# Side-chain replacements in a minibinder against Holliday junction resolvase

The target is a Holliday junction resolvase from the TACK group.

Target sequence: MSRGYVRGRYAEERLVAKLLTAGWIACRTPMSGGAAQVDVEAIKPSERRLALIEVKSTLKSSITIPVDSLEKMRARFESWYKHMMRDDWRVEYVLAVLWRVKGGRGFWTLKDIRGYVEQAKPLTARRDDKEWTWRP

Starting binder sequence: MTKREIRVALALARRRGIPIPAELVALIEELLGEPEPTPTDEEIERFRRRYGEDAAFRALMEFILREAAARR

Predicted structure:
Amino acid sequence: MSRGYVRGRYAEERLVAKLLTAGWIACRTPMSGGAAQVDVEAIKPSERRLALIEVKSTLKSSITIPVDSLEKMRARFESWYKHMMRDDWRVEYVLAVLWRVKGGRGFWTLKDIRGYVEQAKPLTARRDDKEWTWRP
Amino acid sequence: MTKREIRVALALARRRGIPIPAELVALIEELLGEPEPTPTDEEIERFRRRYGEDAAFRALMEFILREAAARR
Repeated sequence: MSRGYVRGRYAEERLVAKLLTAGWIACRTPMSGGAAQVDVEAIKPSERRLALIEVKSTLKSSITIPVDSLEKMRARFESWYKHMMRDDWRVEYVLAVLWRVKGGRGFWTLKDIRGYVEQAKPLTARRDDKEWTWRP
Repeated sequence: MTKREIRVALALARRRGIPIPAELVALIEELLGEPEPTPTDEEIERFRRRYGEDAAFRALMEFILREAAARR
């Protein structure tokens, strides 16, 4: 198993743990039957929220999320969740980035990307951006 | 998945290293209805072998969503 894959799985597991402590029930999306369309899926029933989350772990100062990835997130909602979700629940689309730094320490940013998903616009997330904060 | 299987999934999920928030446990138990005997270690192990540990949280998530939809 490559170092990149192991770090990707570790980042997802860390995020799931953080979400659980914030009142979500969350899990990594299974890979069975095809490629996963999102990385983590979660609900917070007290607030009637469903979050579909793309997870990135990087040493770079920026990442670009292509439209194809955003279309997969929307497709996941429409094919898997839309039919079982009441109208008073909302779907949220999240980019979660673990910004690693040389020397082993890093930090998370959680960004609400609903607008990018709904408008099918690519986005570039930067380590020092302060826009589009998603609150768990 | 049956309500008994959801109760087994809850027991397995609670055994994970990160505890499920009490409000979520209370919600799940309310949706399950009347108490049943506590799942045995054998039932939990059988669920784990058949579906995997990761399936417990997914089963709980889908159960909550479906029950919310049924309460129109």

All structures and binding effects described here are computed rather than measured.

## Leucine 27 to phenylalanine and methionine 61 to leucine

With these two replacements, predicted binding is much weaker than for the starting design, which remains the reference. There, Leu27 in binder helix 2 rests against target Pro45, while Met61 in helix 4 contacts target Ile25, Glu41, Ala42, Ile43 and Tyr81. The variant cannot be placed reliably on the target, and neither replacement can be blamed individually.

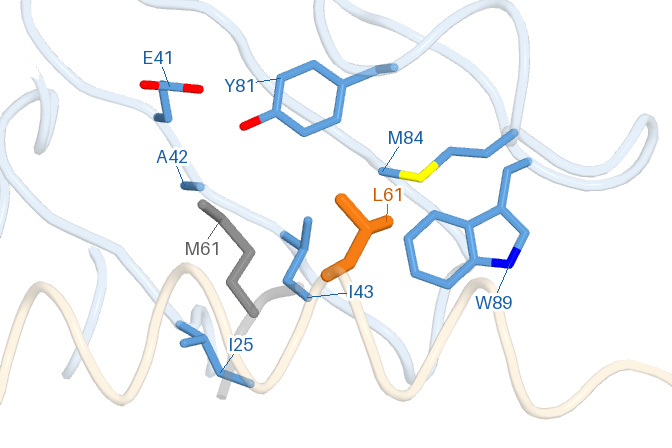
Methionine 61 to leucine near target Ile25, Ile43 and Tyr81, with the old side chain gray, the new one orange and target residues blue. Throughout, dashed lines are the polar contacts of just the one model drawn; the text counts only contacts that most of the models share.

## Alanine 68 to aspartate

Aspartate at this helix 4 position improves predicted binding. The alanine simply lies against target Trp89. Aspartate keeps that contact, hydrogen-bonds to the tryptophan and forms salt bridges with target Arg48 and Arg86. These attractions probably outweigh repulsion from the nearby target Asp88. This variant becomes the reference.

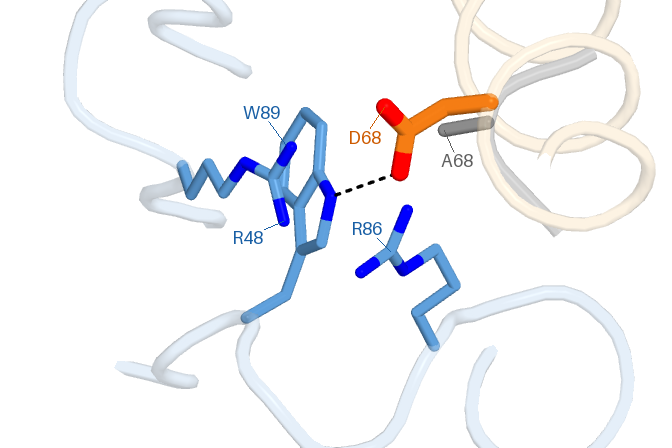
Alanine 68 to aspartate, with target Arg48, Arg86 and Trp89.

## Leucine 65 to valine and arginine 66 to tyrosine

Predicted binding is greatly reduced by this helix 4 pair, which is discarded. Binder Leu65 reaches target Ile43, Tyr81, Met84, Met85 and Trp89, whereas the shorter valine reaches only Trp89. Tyr66 keeps the arginine's contact with target Met84 and adds Arg86, and the binder shifts on the target. Lost hydrophobic packing is a plausible cause, though the two effects cannot be separated.

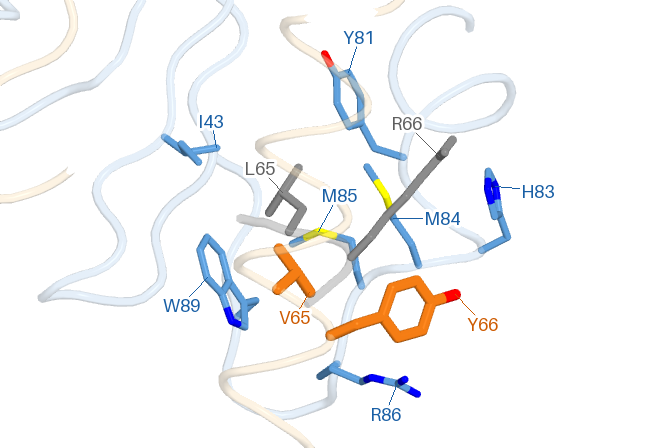
Leucine 65 to valine and arginine 66 to tyrosine, with target Ile43, Tyr81, Met84, Arg86 and Trp89.

## Methionine 61 to tryptophan

Tryptophan at position 61 makes predicted binding much weaker, so methionine stays. The flexible methionine fits among target Ile25, Ala42, Ile43 and Tyr81, where a large, rigid indole may lack room. That remains an inference, because the variant has no dependable bound structure.

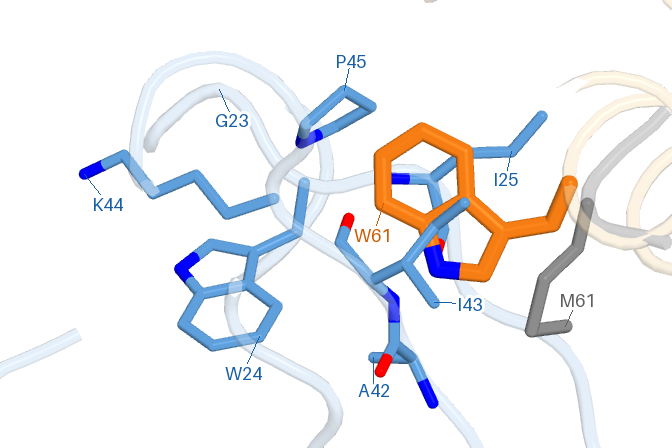
Methionine 61 to tryptophan, overlaid on the reference pose beside target Ile25, Ala42 and Ile43.

## Glutamate 62 to phenylalanine

This helix 4 replacement sharply reduces predicted binding and is dropped. Binder Glu62 hydrogen-bonds to target Trp80 and touches Met84. Phenylalanine cannot make that hydrogen bond, which may explain the loss, although its own contacts are too uncertain to describe.

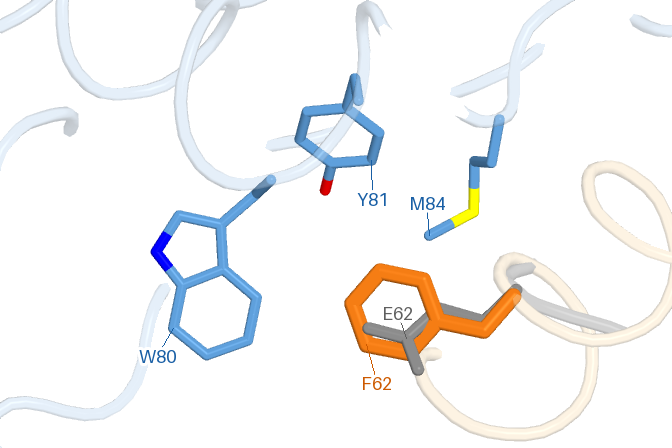
Glutamate 62 to phenylalanine, with target Trp80, Tyr81 and Met84.

## Alanine 69 to glutamate

With glutamate at position 69, predicted binding is far weaker, and the reference stands. The alanine, in helix 4, only grazes target Met84 and Arg86. An acid near an arginine might seem attractive, but no reliable complex emerges, and the old contacts do not explain the loss.

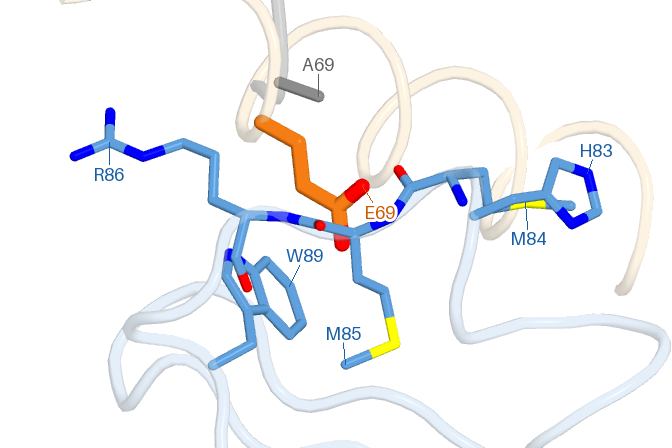
Alanine 69 to glutamate, overlaid on the reference pose near target Met84, Met85 and Arg86.

## Isoleucine 64 to tyrosine and aspartate 68 to tryptophan

Together these replacements leave predicted binding much weaker, and neither is kept. In helix 4 of the reference, Ile64 sits against target Ile43 and Pro45, and Asp68 pairs with target Arg48 and Arg86. The variant's placement is unresolved. Added bulk, lost salt bridges or both could be responsible.

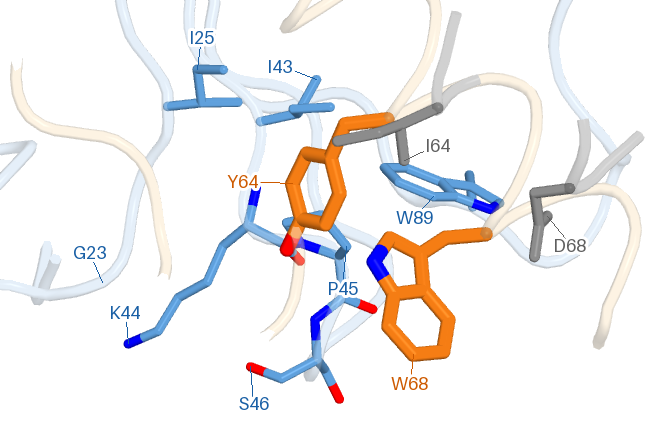
Isoleucine 64 to tyrosine and aspartate 68 to tryptophan, overlaid on the reference pose with target Ile43, Pro45 and Trp89.

## Leucine 24 to asparagine

Predicted binding is stronger with asparagine at this helix 2 position. Like leucine, it contacts target Ile25 and Pro45, but it also hydrogen-bonds to the backbone of target Gly23. Elsewhere, binder Arg58 gains a hydrogen bond to the backbone of target Arg28. The benefit probably comes from adding polar bonds while preserving packing. Asn24 is carried forward.

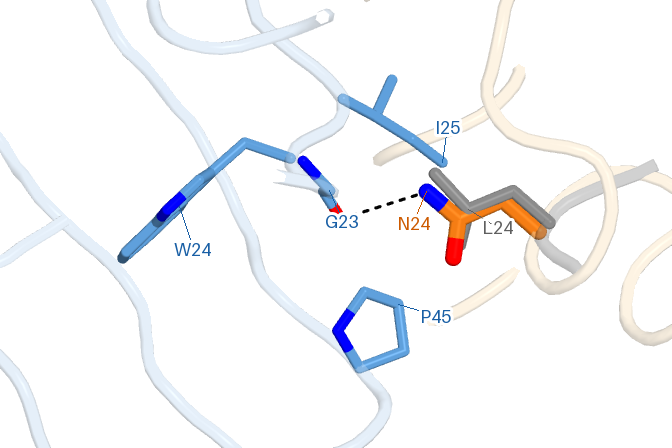
Leucine 24 to asparagine, with target Gly23, Trp24, Ile25 and Pro45.

## Isoleucine 18 to leucine and proline 21 to alanine

These two loop replacements improve predicted binding, and both enter the reference. Leu18 touches target Ala17 and Leu20 just as isoleucine does, while Ala21 makes less contact than proline with target Gly23. Binder Asp68 also loses its salt bridge to target Arg86. The contacts offer no clear reason for the gain.

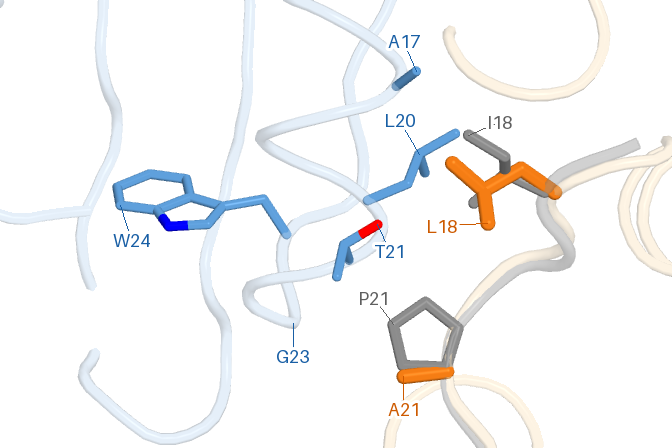
Isoleucine 18 to leucine and proline 21 to alanine, with target Ala17, Leu20 and Gly23.

## Methionine 61 to leucine

On its own, leucine at position 61 leaves predicted binding essentially unchanged, and the reference keeps methionine. Leucine retains contact with target Ala42, Ile43 and Tyr81 but loses Ile25, Cys27 and Glu41. Salt bridges from binder Arg58 to target Glu41 and from binder Asp68 to target Arg86 may compensate. This tolerance casts suspicion on Phe27 in the first variant, although the surrounding binder sequence now differs.

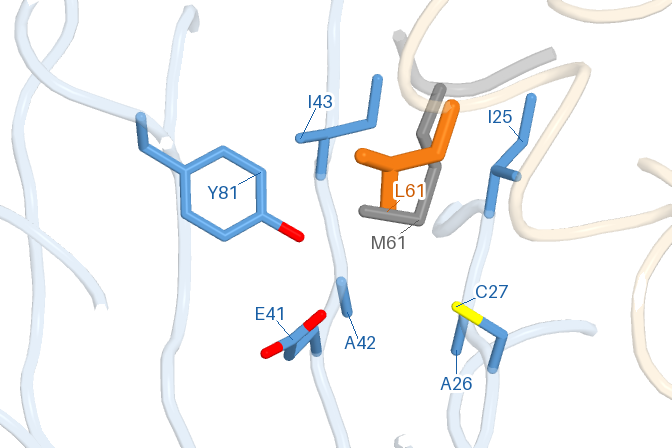
Methionine 61 to leucine, with target Ile25, Cys27, Ala42, Ile43 and Tyr81.

## Aspartate 68 to glutamate

Lengthening this acidic side chain makes little difference to predicted binding, so aspartate stays. In the current reference it pairs with target Arg48 and hydrogen-bonds to Trp89. Glutamate instead forms a salt bridge and a backbone hydrogen bond with target Arg86 and leans on Trp89. One set of interactions appears to substitute for the other.

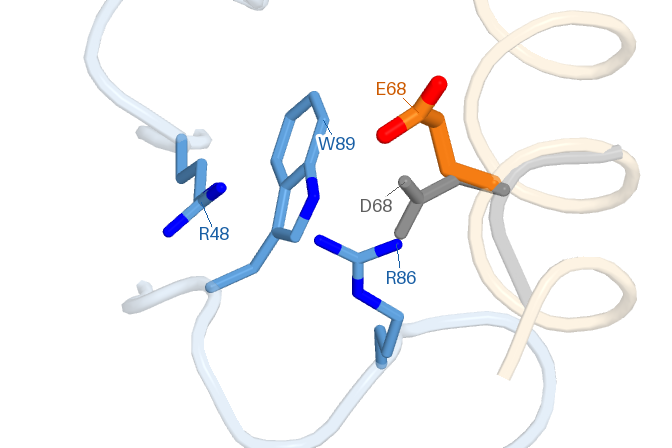
Aspartate 68 to glutamate, with target Arg48, Arg86 and Trp89.

## Phenylalanine 57 to glutamine and arginine 72 to proline

The variant carrying both replacements has stronger predicted binding and becomes the reference. In helix 4, Phe57 contacts target Leu20 and Ile25, whereas Gln57 lies against target strand residues Ala26 and Cys27. At the binder's end, Arg72 has no lasting contact, but Pro72 makes a backbone hydrogen bond with target Arg86.

Binder Arg58 also gains a salt bridge to target Glu41 and a hydrogen bond to Tyr81. In the binder's loop, Pro19 picks up target Leu20 as Leu18 leaves target Ala17. Either replacement, or both, could account for the improvement.

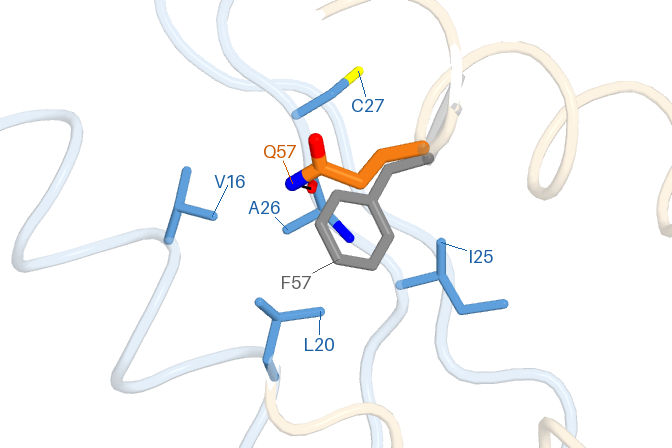
Phenylalanine 57 to glutamine, with target Leu20, Ile25, Ala26 and Cys27.

## Proline 19 to tyrosine

Predicted binding is about the same with tyrosine in this loop, and it is not adopted. It keeps the proline's contact with target Leu20 and adds Thr21, but binder Leu18 loses its hold on target Leu20. The gain and loss may cancel.

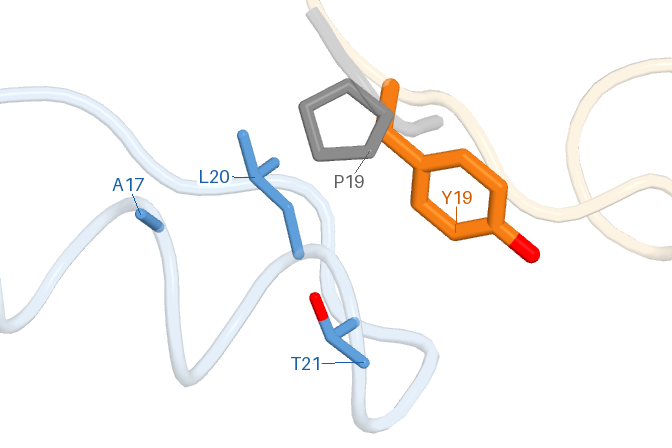
Proline 19 to tyrosine, with target Ala17, Leu20 and Thr21.

## Alanine 69 to leucine

Leucine at position 69 leaves predicted binding roughly unchanged, so alanine remains. The alanine now touches target Met85, while leucine contacts target Met84 and Arg86. Since a larger side chain fits, the earlier loss with glutamate may reflect charge more than size, though the references differ.

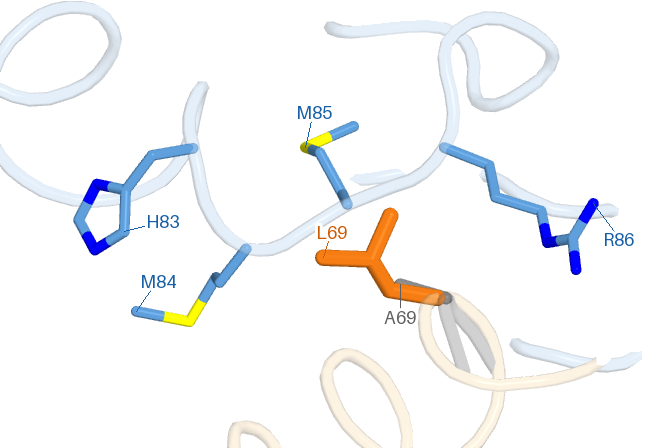
Alanine 69 to leucine, with target Met84, Met85 and Arg86.

## Methionine 61 to valine

With valine here, predicted binding is nearly unchanged, and the reference stands. Methionine contacts target Glu41, Ala42, Ile43 and Tyr81, while valine touches target Ile25 and Ile43. Binder Pro72 also loses its hydrogen bond to target Arg86. Taken with the leucine and tryptophan variants, this suggests a site that accepts several aliphatic shapes of moderate size.

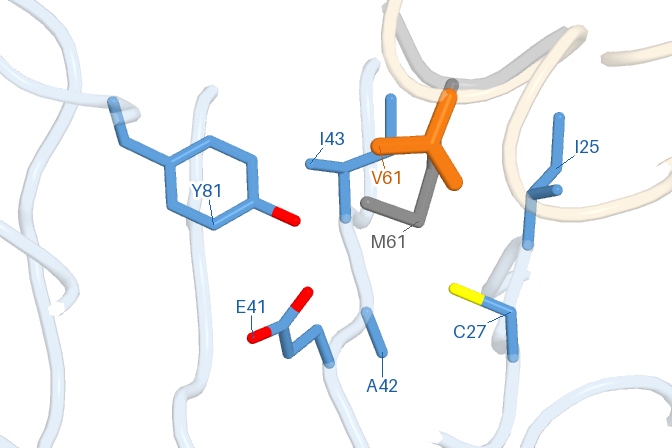
Methionine 61 to valine, with target Ile25, Ala42, Ile43 and Tyr81.

## Glutamate 23 to leucine and leucine 65 to phenylalanine

This pair greatly reduces predicted binding and is set aside. Glu23, in binder helix 2, only brushes target Ser46, while Leu65 nestles among target Ile43, Tyr81, Met84 and Trp89. Crowding by phenylalanine is plausible, but the variant yields no trustworthy bound model, and an effect from position 23 cannot be excluded.

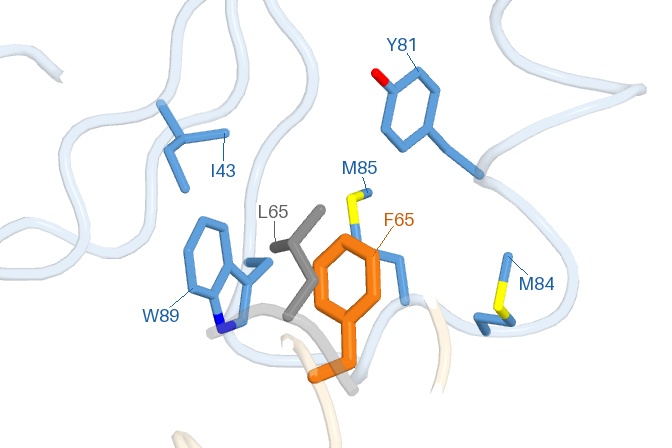
Leucine 65 to phenylalanine, with target Ile43, Tyr81, Met84 and Trp89.

## Asparagine 24 to glycine and arginine 58 to tyrosine

Predicted binding is much weaker with these replacements, and neither is retained. Gly24 loses the hydrogen bond to target Gly23 and the contact with Pro45, and scarcely reaches Ile25. In helix 4, Tyr58 still touches target Cys27 but lacks the arginine's bonds to target Glu41 and Tyr81. Both positions give up polar interactions, so both may contribute.

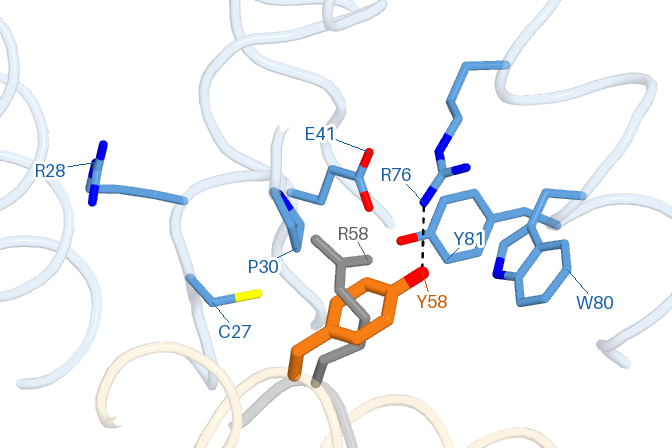
Arginine 58 to tyrosine, with target Cys27, Glu41, Arg76 and Tyr81.

## The final design and what the target favors

The best design combines isoleucine 18 to leucine, proline 21 to alanine, leucine 24 to asparagine, phenylalanine 57 to glutamine, alanine 68 to aspartate and arginine 72 to proline. Its predicted binding is much stronger than the starting design's, and its interface is modelled with confidence.

Final binder sequence: MTKREIRVALALARRRGLPIAAENVALIEELLGEPEPTPTDEEIERFRRRYGEDAAQRALMEFILREDAARP

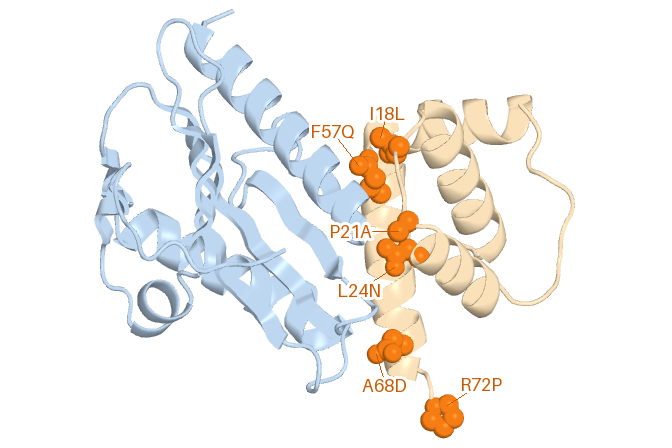
The final complex, with the target pale blue, the binder pale orange and side chains that differ from the start as orange spheres.

The predictions favor an interface carried mainly by binder helix 4, with aliphatic side chains at positions 61, 64 and 65 covering the target surface around Ile43, Pro45, Tyr81, Met84 and Trp89. Position 61 accepts methionine, leucine or valine, while Ile64 and Leu65 are best retained, on the evidence of paired replacements only.

Around this patch, they favor polar residues with specific partners: an acid at 68 for target Arg48 or Arg86, asparagine at 24 for the target Gly23 backbone, glutamate at 62 for target Trp80, and probably arginine at 58 for target Glu41 and Tyr81. Binder Leu18 with Ala21, and Gln57 with Pro72, are supported as pairs.

The predictions disfavor tryptophan at 61, phenylalanine at 62 and glutamate at 69. Every variant that adds an aromatic ring to helix 4 has much weaker predicted binding, although several carry a second replacement. Extra bulk from tyrosine at 19 or leucine at 69 is tolerated but brings no predicted gain.